The target is the nitrogen regulatory protein P-II from Pseudomonadota.

Target sequence: MLVVRRKLEIFVEPHARERIEAMLGASGFKGWSVFEGFEGSGAHGVWRQSGVDEKGLNLLIAIGDEQAAEAALTWLGDYFKIYPGIVSASDVEVMRAERF

Starting minibinder sequence: SREADEKARTAVRELARALREAKEKGDSVRKVLEAKVMGVVKLSLGADEKFGYRVRKVLHQFGGKLDNPAYKATYEEIDAIEAAAN

In silico complex, binder last:
Amino acid sequence: MLVVRRKLEIFVEPHARERIEAMLGASGFKGWSVFEGFEGSGAHGVWRQSGVDEKGLNLLIAIGDEQAAEAALTWLGDYFKIYPGIVSASDVEVMRAERF
Amino acid sequence: SREADEKARTAVRELARALREAKEKGDSVRKVLEAKVMGVVKLSLGADEKFGYRVRKVLHQFGGKLDNPAYKATYEEIDAIEAAAN
């Protein structure tokens, strides 16, 4: 049976990963996944992950209930006033909803 | 550009000086960072890519430590911010 939950997709510079992970835990998410970006294009030009210097993007995906998502989005709103990044939110149907 | 880089370097040095002055006077280092960090980050986005990333990384690490209200900034950490302008 599928149940509706809120999914966040968070794009940040790699050095921000641990701070974002701490925020997701504090907001009430039970888990998330982190993906390294290979390359992309944005307002500040084309970027590409370097094997020597870690530059690029991390994508964090977290699915949780409305309360956790609201707390995270509130925090991210303040965070993105200062630091570069993007967050999107969507409603998704999940199996095993108790895990989210 | 060279002009964008120099603006960003100047802003980093000015931030480091303000942070050091606050620590010497016993004023809030966190309040100084909060007042100035957005401007420095914005300038870093217009500067050389590697330099801008270095600046944002060191500012993010420092700001993350200040999230703990019991944390006391050290001169070594403020020096690291200034060094990012070199």

All structures and binding effects described here are computed predictions, and none has been measured.

## Round 1: E49D

The short version for E49D: no predicted change in binding. The change shortens an acidic side chain in the binder's third helix while keeping its charge. The model cannot place the binder on the target reliably with either Glu49 or Asp49, so there are no dependable contacts to compare. The starting design remains the current lead.

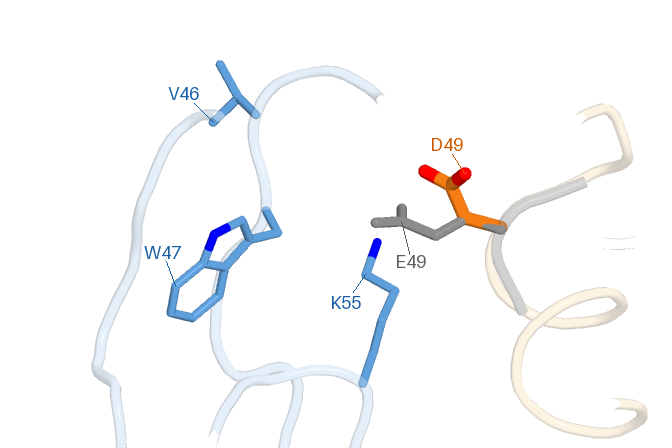
E49D near target Val46, Trp47 and Lys55, with the old side chain in gray, the new one in orange and the target's residues in blue. In every panel, a dashed line is a polar contact in that particular model; the text goes by what most predictions agree on, which may be fewer bonds.

## Round 2: V41W

Looking at V41W, the predicted binding verdict is unfavorable. A small branched side chain in the binder's second helix becomes a large aromatic one. Tryptophan can bury a lot of surface when there is room for it, but neither version docks convincingly, and contacts cannot explain the decline. Val41 stays.

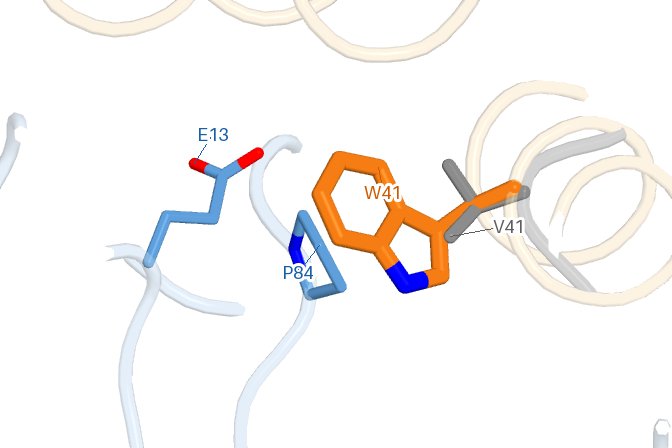
V41W with target Glu13 and Pro84, the old binder laid onto the new pose.

## Round 3: H60W

H60W is expected to leave the binder holding the target less tightly. The change replaces a polar ring in the third helix with a larger, more hydrophobic one. The binder's placement is uncertain before and after, so the loss cannot be traced to any target residue. The current lead keeps His60.

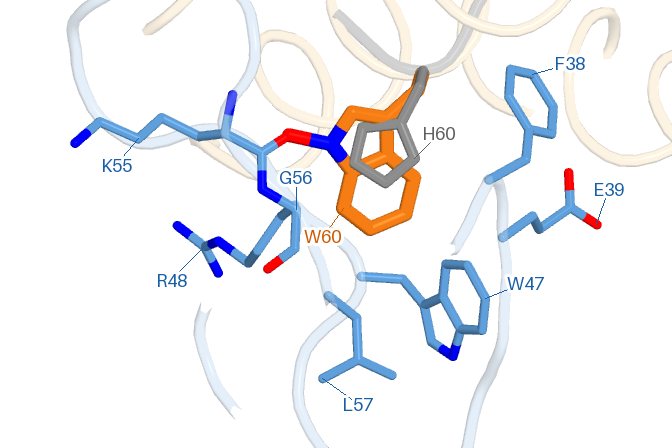
H60W with target Phe38, Glu39, Trp47, Arg48, Lys55, Gly56 and Leu57, the old binder laid onto the new pose.

## Round 4: R56M

For R56M, the short version is that predicted binding gets worse. Methionine preserves much of the reach of the binder's Arg56, in the third helix, but gives up its positive charge and hydrogen-bond donors. With no trustworthy pose for either design, it is unclear which property matters. Arg56 is retained.

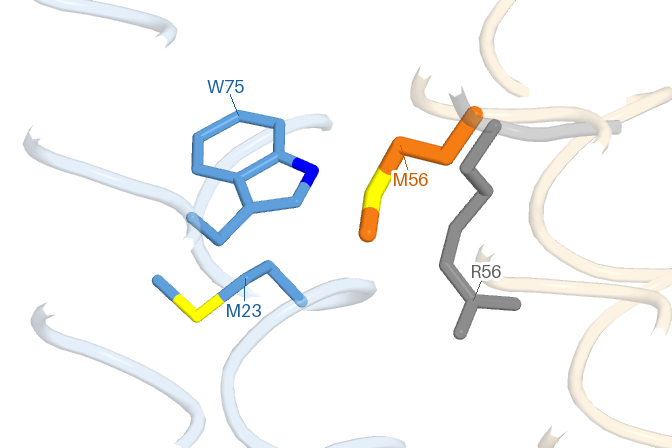
R56M with target Met23 and Trp75, the old binder laid onto the new pose.

## Round 5: G63H

The predicted verdict on G63H is favorable for binding. With Gly63 in its third helix, the binder has no settled position on the target. With His63 it has one, and the new side chain forms a hydrogen bond to target Tyr83.

Histidine offers a polar ring that suits a tyrosine hydroxyl, and removing a glycine generally steadies a helix. Either effect could contribute to the gain. The G63H design becomes the current lead.

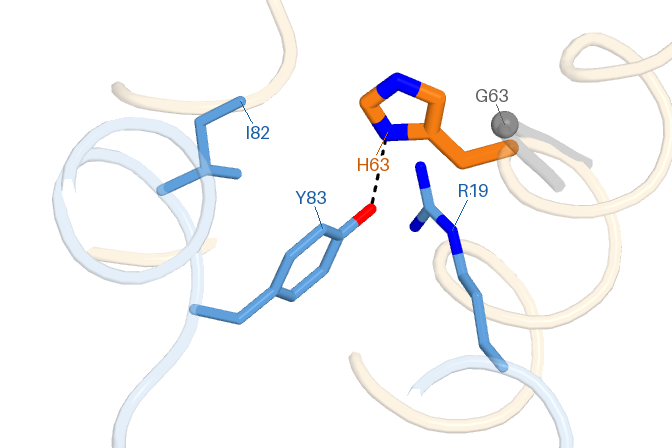
G63H with target Arg19, Ile82 and Tyr83.

## Round 6: D67E

D67E is predicted to leave the binder attached to the target about as tightly as before. Binder Asp67, in the third helix, forms a salt bridge with target Arg19, and Glu67 forms the same bridge. The long, flexible arginine can presumably meet a carboxylate at either distance, so the extra length brings no evident benefit. The current lead keeps Asp67.

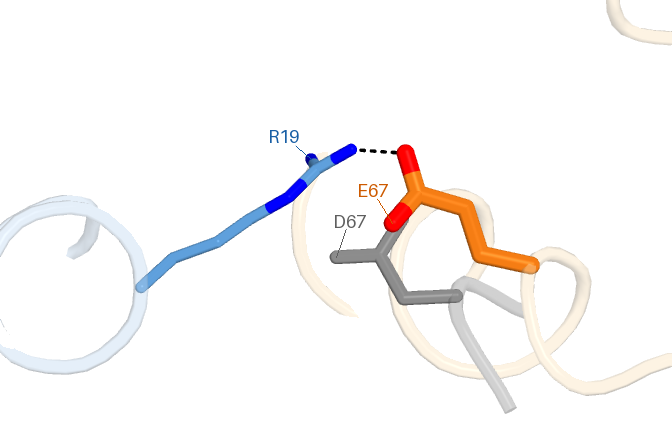
D67E with target Arg19.

## Round 7: K57E

In short, K57E is expected to make no difference to binding. Binder Lys57, in the third helix, rests against target His15, and Glu57 does so too despite the reversed charge. This suggests that the contact relies on the hydrocarbon stem that both side chains share.

Nearby, binder Tyr53 gains packing against target Pro14 and a hydrogen bond to the backbone of His15, while losing its packing against Glu54. These shifts may offset one another. Lys57 stays.

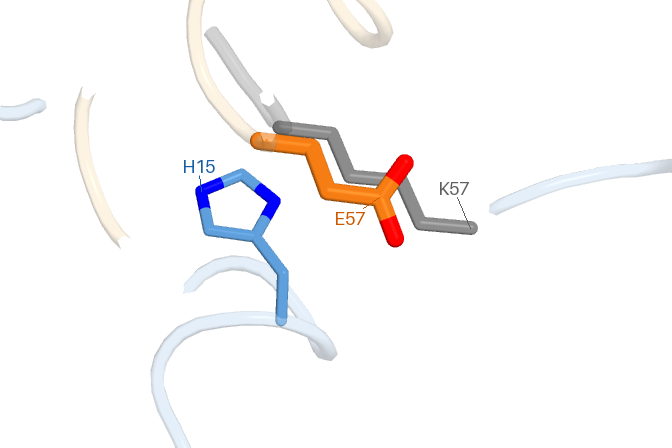
K57E with target His15.

## Round 8: G64P

Looking at G64P, the computed binding verdict is strongly unfavorable. Binder Gly64 only grazes target Arg19, yet with Pro64 the model loses any reliable placement of the binder.

That faint contact seems too small to account for the loss. Proline lacks the backbone amide hydrogen that a helix needs, so it probably distorts the third helix just where His63 and Asp67 reach toward the target. The change is dropped.

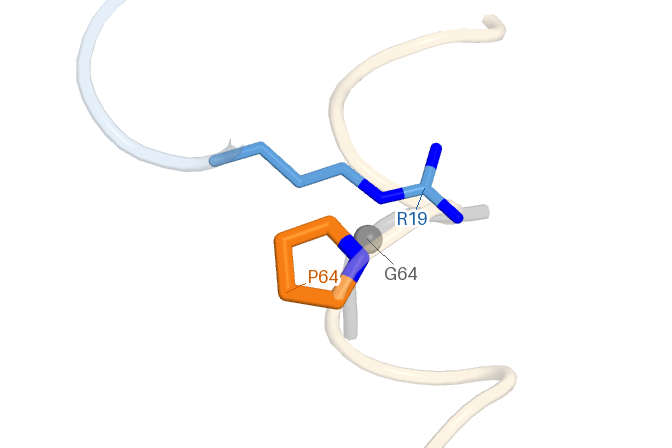
G64P with target Arg19, the variant laid onto the earlier design's pose.

## Round 9: H60R

As modelled, H60R leaves the binder gripping the target far less tightly. In the current lead, binder His60 sits among target His15, Ala16, Arg19, Tyr79 and Tyr83, and forms a hydrogen bond to Tyr79. With Arg60, no dependable pose remains.

Arginine is long and positively charged, so it plausibly both crowds this site and repels target Arg19. Crowding would also fit the earlier decline with tryptophan, although that comparison lacks a reliable structure. His60 is retained.

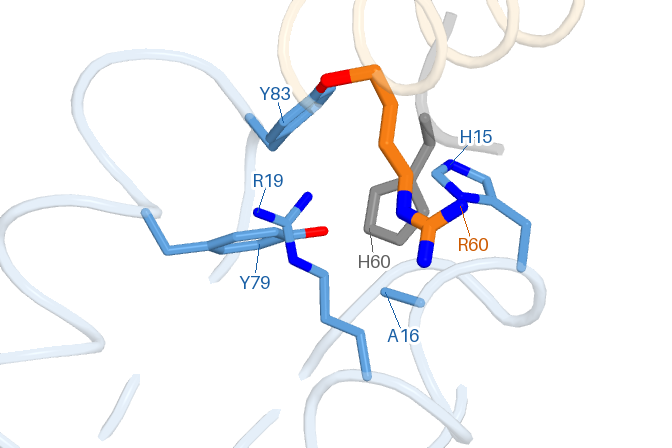
H60R with target His15, Ala16, Arg19, Tyr79 and Tyr83.

## Round 10: Y53M

The short version for Y53M: better predicted binding. Binder Tyr53, in the third helix, lies against target Glu13, His15 and Glu54, with a hydrogen bond to His15. Met53 gives up those contacts and leans on target Lys55.

A flexible methionine can lie comfortably along a lysine's hydrocarbon stem, but the contacts alone do not explain why this trade comes out ahead. Met53 joins His63 in the current lead.

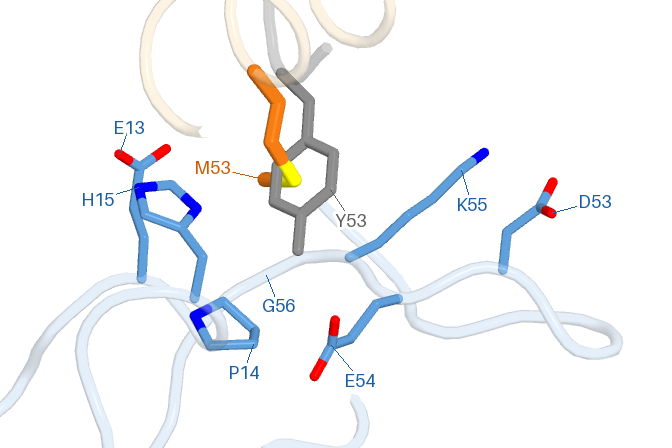
Y53M with target Glu13, Pro14, His15, Asp53, Glu54, Lys55 and Gly56.

## Round 11: Q61E

For Q61E, the predicted binding verdict is neutral. Neither Gln61 nor Glu61 makes lasting contact with the target, although the position is in the binder's third helix next to His60. The change adds a negative charge with little difference in shape, and that charge apparently finds no partner. Gln61 stays.

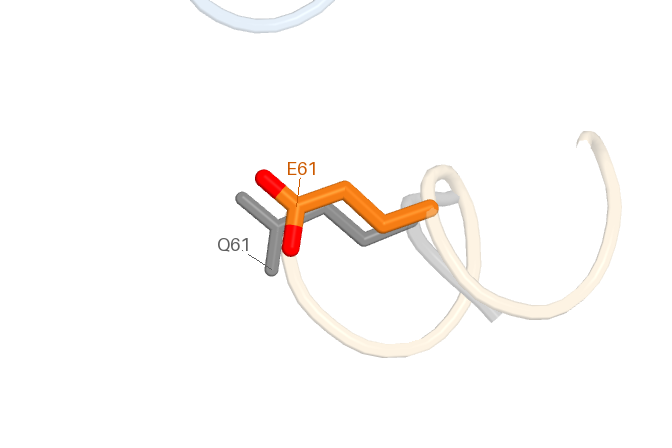
Q61E, with no target residue close enough to be drawn.

## Round 12: M38E

With M38E, the binder is expected to hold the target about as tightly as the current lead does. Binder Met38, in the second helix, packs against target Lys81, whereas Glu38 only brushes Lys81 and Ile82. Elsewhere, binder Met53 picks up contact with target Glu54.

An acid beside a lysine might seem a natural match, but no salt bridge appears. The thinner packing also carries no clear net cost, which suggests a tolerant position. Met38 is kept.

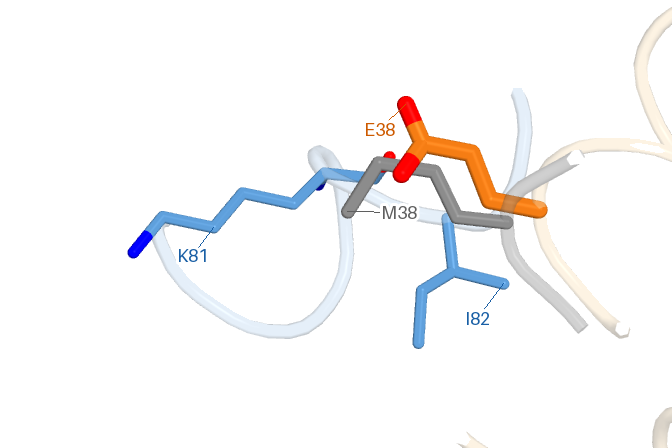
M38E with target Lys81 and Ile82.

## Round 13: H60D

Put briefly, H60D is predicted to bind better. Like His60, binder Asp60 packs against target His15, Tyr79 and Tyr83 and forms a hydrogen bond to Tyr79. It loses the contact with Ala16, adds a hydrogen bond to His15, and replaces simple packing against Arg19 with a salt bridge.

The site appears to suit a compact, negatively charged acceptor, since it offers hydrogen-bond donors and a positive charge close together. That reading fits the whole series: histidine is workable, bulky tryptophan does worse, and long, positive arginine does far worse. The current lead now carries Met53, Asp60 and His63.

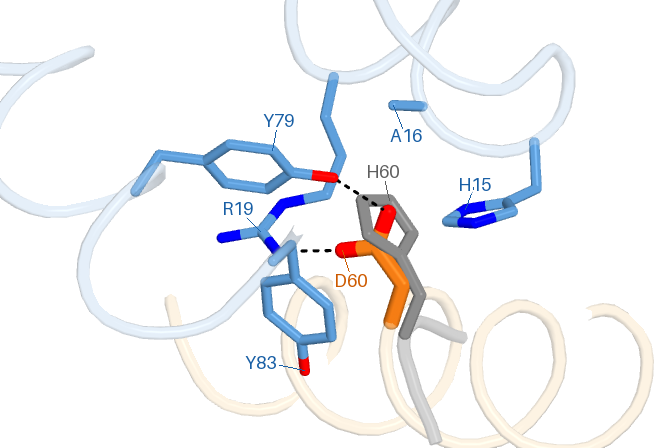
H60D with target His15, Ala16, Arg19, Tyr79 and Tyr83.

## Round 14: V41W

Looking at V41W on the current lead, the predicted binding verdict is strongly unfavorable. Binder Val41 nestles against target Ile82 and Tyr83, and with Trp41 the binder can no longer be placed with confidence.

Valine seems to fit this hydrophobic patch closely, so a much larger ring probably pushes the second helix away from the target. The direction agrees with round 2, where the same change is made on the starting design. Val41 stays.

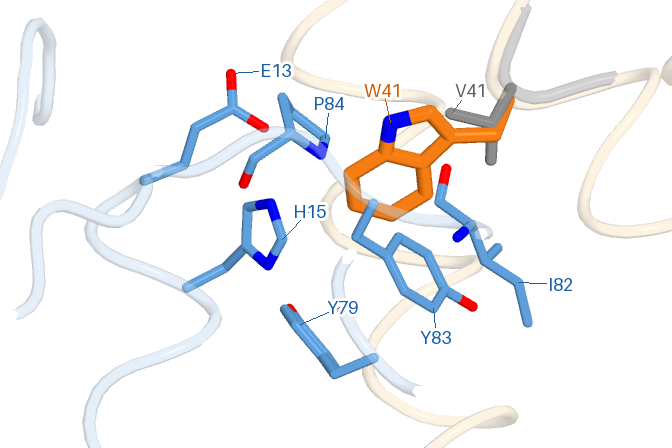
V41W with target Glu13, His15, Tyr79, Ile82, Tyr83 and Pro84, the variant laid onto the earlier design's pose.

## Round 15: L45E

L45E is predicted to leave the binder holding the target much more loosely. Binder Leu45, one turn along the second helix from Val41, packs against target Pro84. The Glu45 variant has no convincing docked position.

Proline's nonpolar ring is a good partner for leucine and offers nothing to a carboxylate. The likely cost is losing that hydrophobic contact while partly burying a charge, perhaps with added repulsion from nearby target Glu13. The current lead keeps Leu45.

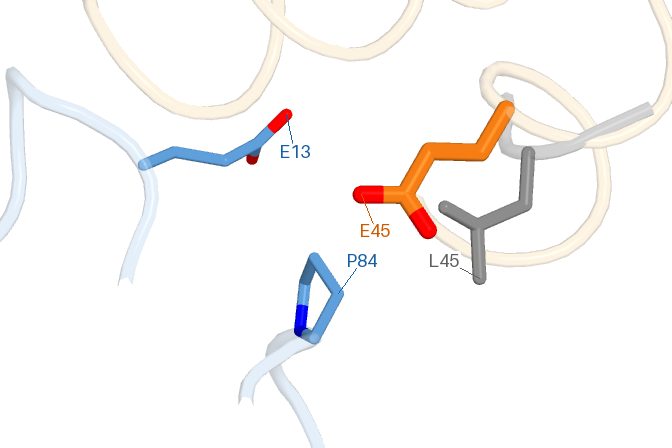
L45E with target Glu13 and Pro84, the variant laid onto the earlier design's pose.

## Round 16: M53Y

The short version for M53Y: better predicted binding. In the current lead, binder Met53 touches target Glu13 and Lys55. Tyr53 leaves Lys55 and spreads across Glu13, Pro14, His15 and Glu54, forming hydrogen bonds to Glu54 and the backbone of His15.

This reverses round 10, yet each direction is favored in its turn. The only sequence difference between the two comparisons is H60D. Because Asp60 also engages His15, it may settle that region in a way that suits tyrosine's ring and hydroxyl, though variation between predictions could also contribute. Tyr53 returns to the current lead, alongside Asp60 and His63.

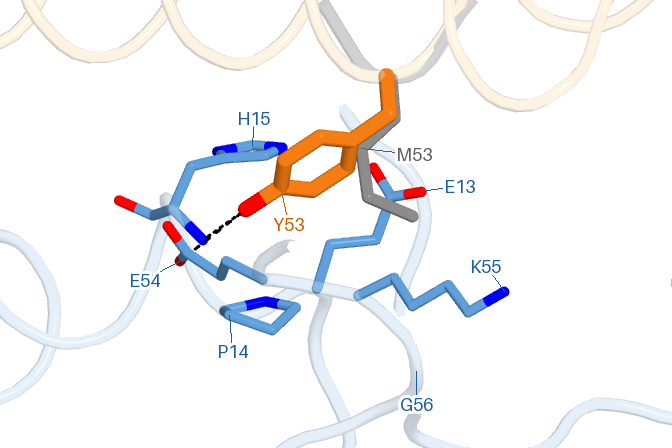
M53Y with target Glu13, Pro14, His15, Glu54, Lys55 and Gly56.

## Round 17: E24D

The computed binding verdict on E24D is neutral. Position 24 lies in the binder's first helix, and neither glutamate nor aspartate makes persistent contact with the target. Shortening an acid away from the interface has no evident effect, and Glu24 stays.

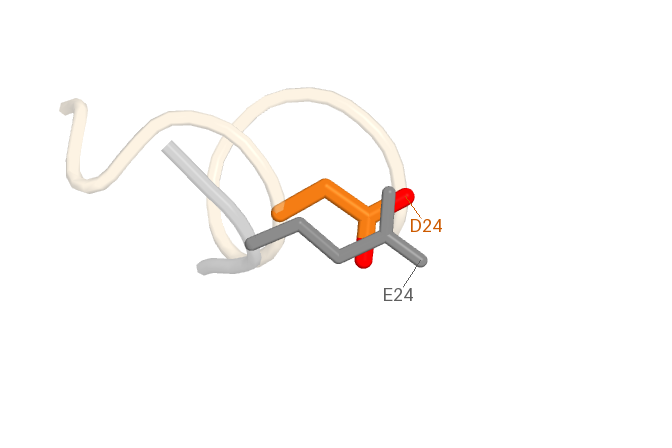
E24D, with no target residue close enough to be drawn.

## The final design

The best design overall is the lead from round 16, which differs from the start by H60D+G63H. It is predicted to bind far better than the starting design, and its interface is modelled with confidence.

Final sequence: SREADEKARTAVRELARALREAKEKGDSVRKVLEAKVMGVVKLSLGADEKFGYRVRKVLDQFHGKLDNPAYKATYEEIDAIEAAAN

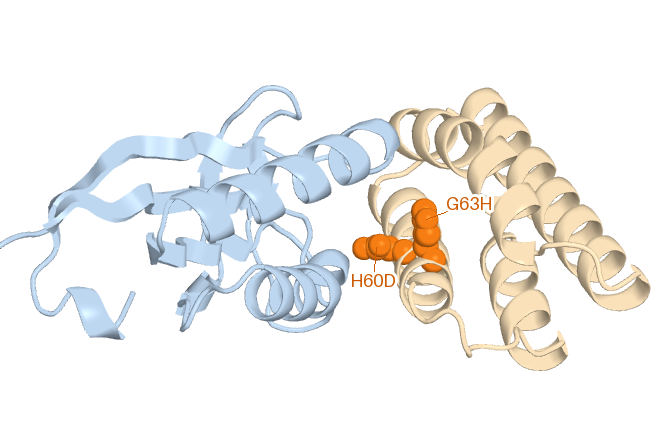
The whole final complex, with the target in pale blue, the binder in pale orange and the side chains that differ from the start as orange spheres.

## What this target wants from a binder

The predictions favor a polar third helix facing the target's His15 and Arg19. At its center is binder position 60, where a short acid pairs with Arg19 and forms hydrogen bonds to His15 and Tyr79. Binder His63 supports it by resting on Arg19 and forming a hydrogen bond to Tyr83, and either acid at position 67 can also pair with Arg19.

Further back along that helix, binder Arg56 forms a salt bridge with target Glu13 and packs against His15 and Pro84. Binder Lys57 touches His15 and pairs with Glu54, although glutamate is tolerated there in an earlier lead. Position 53 favors tyrosine when Asp60 is present and methionine with His60, so it is worth rechecking after nearby changes.

On the second helix, the predictions favor modestly sized hydrophobic side chains: binder Val41 against target Ile82 and Tyr83, and Leu45 against Pro84. Binder Val37 also contacts Ile82 but is untested, while Met38, against Lys81, appears more forgiving.

They disfavor tryptophan at binder position 41, an acid at 45, a bulky or positive side chain at 60 and proline at 64. Methionine at 56 also fares worse, though without a reliable pose to show why. The conservative changes at 24, 49 and 61 bring no predicted gain.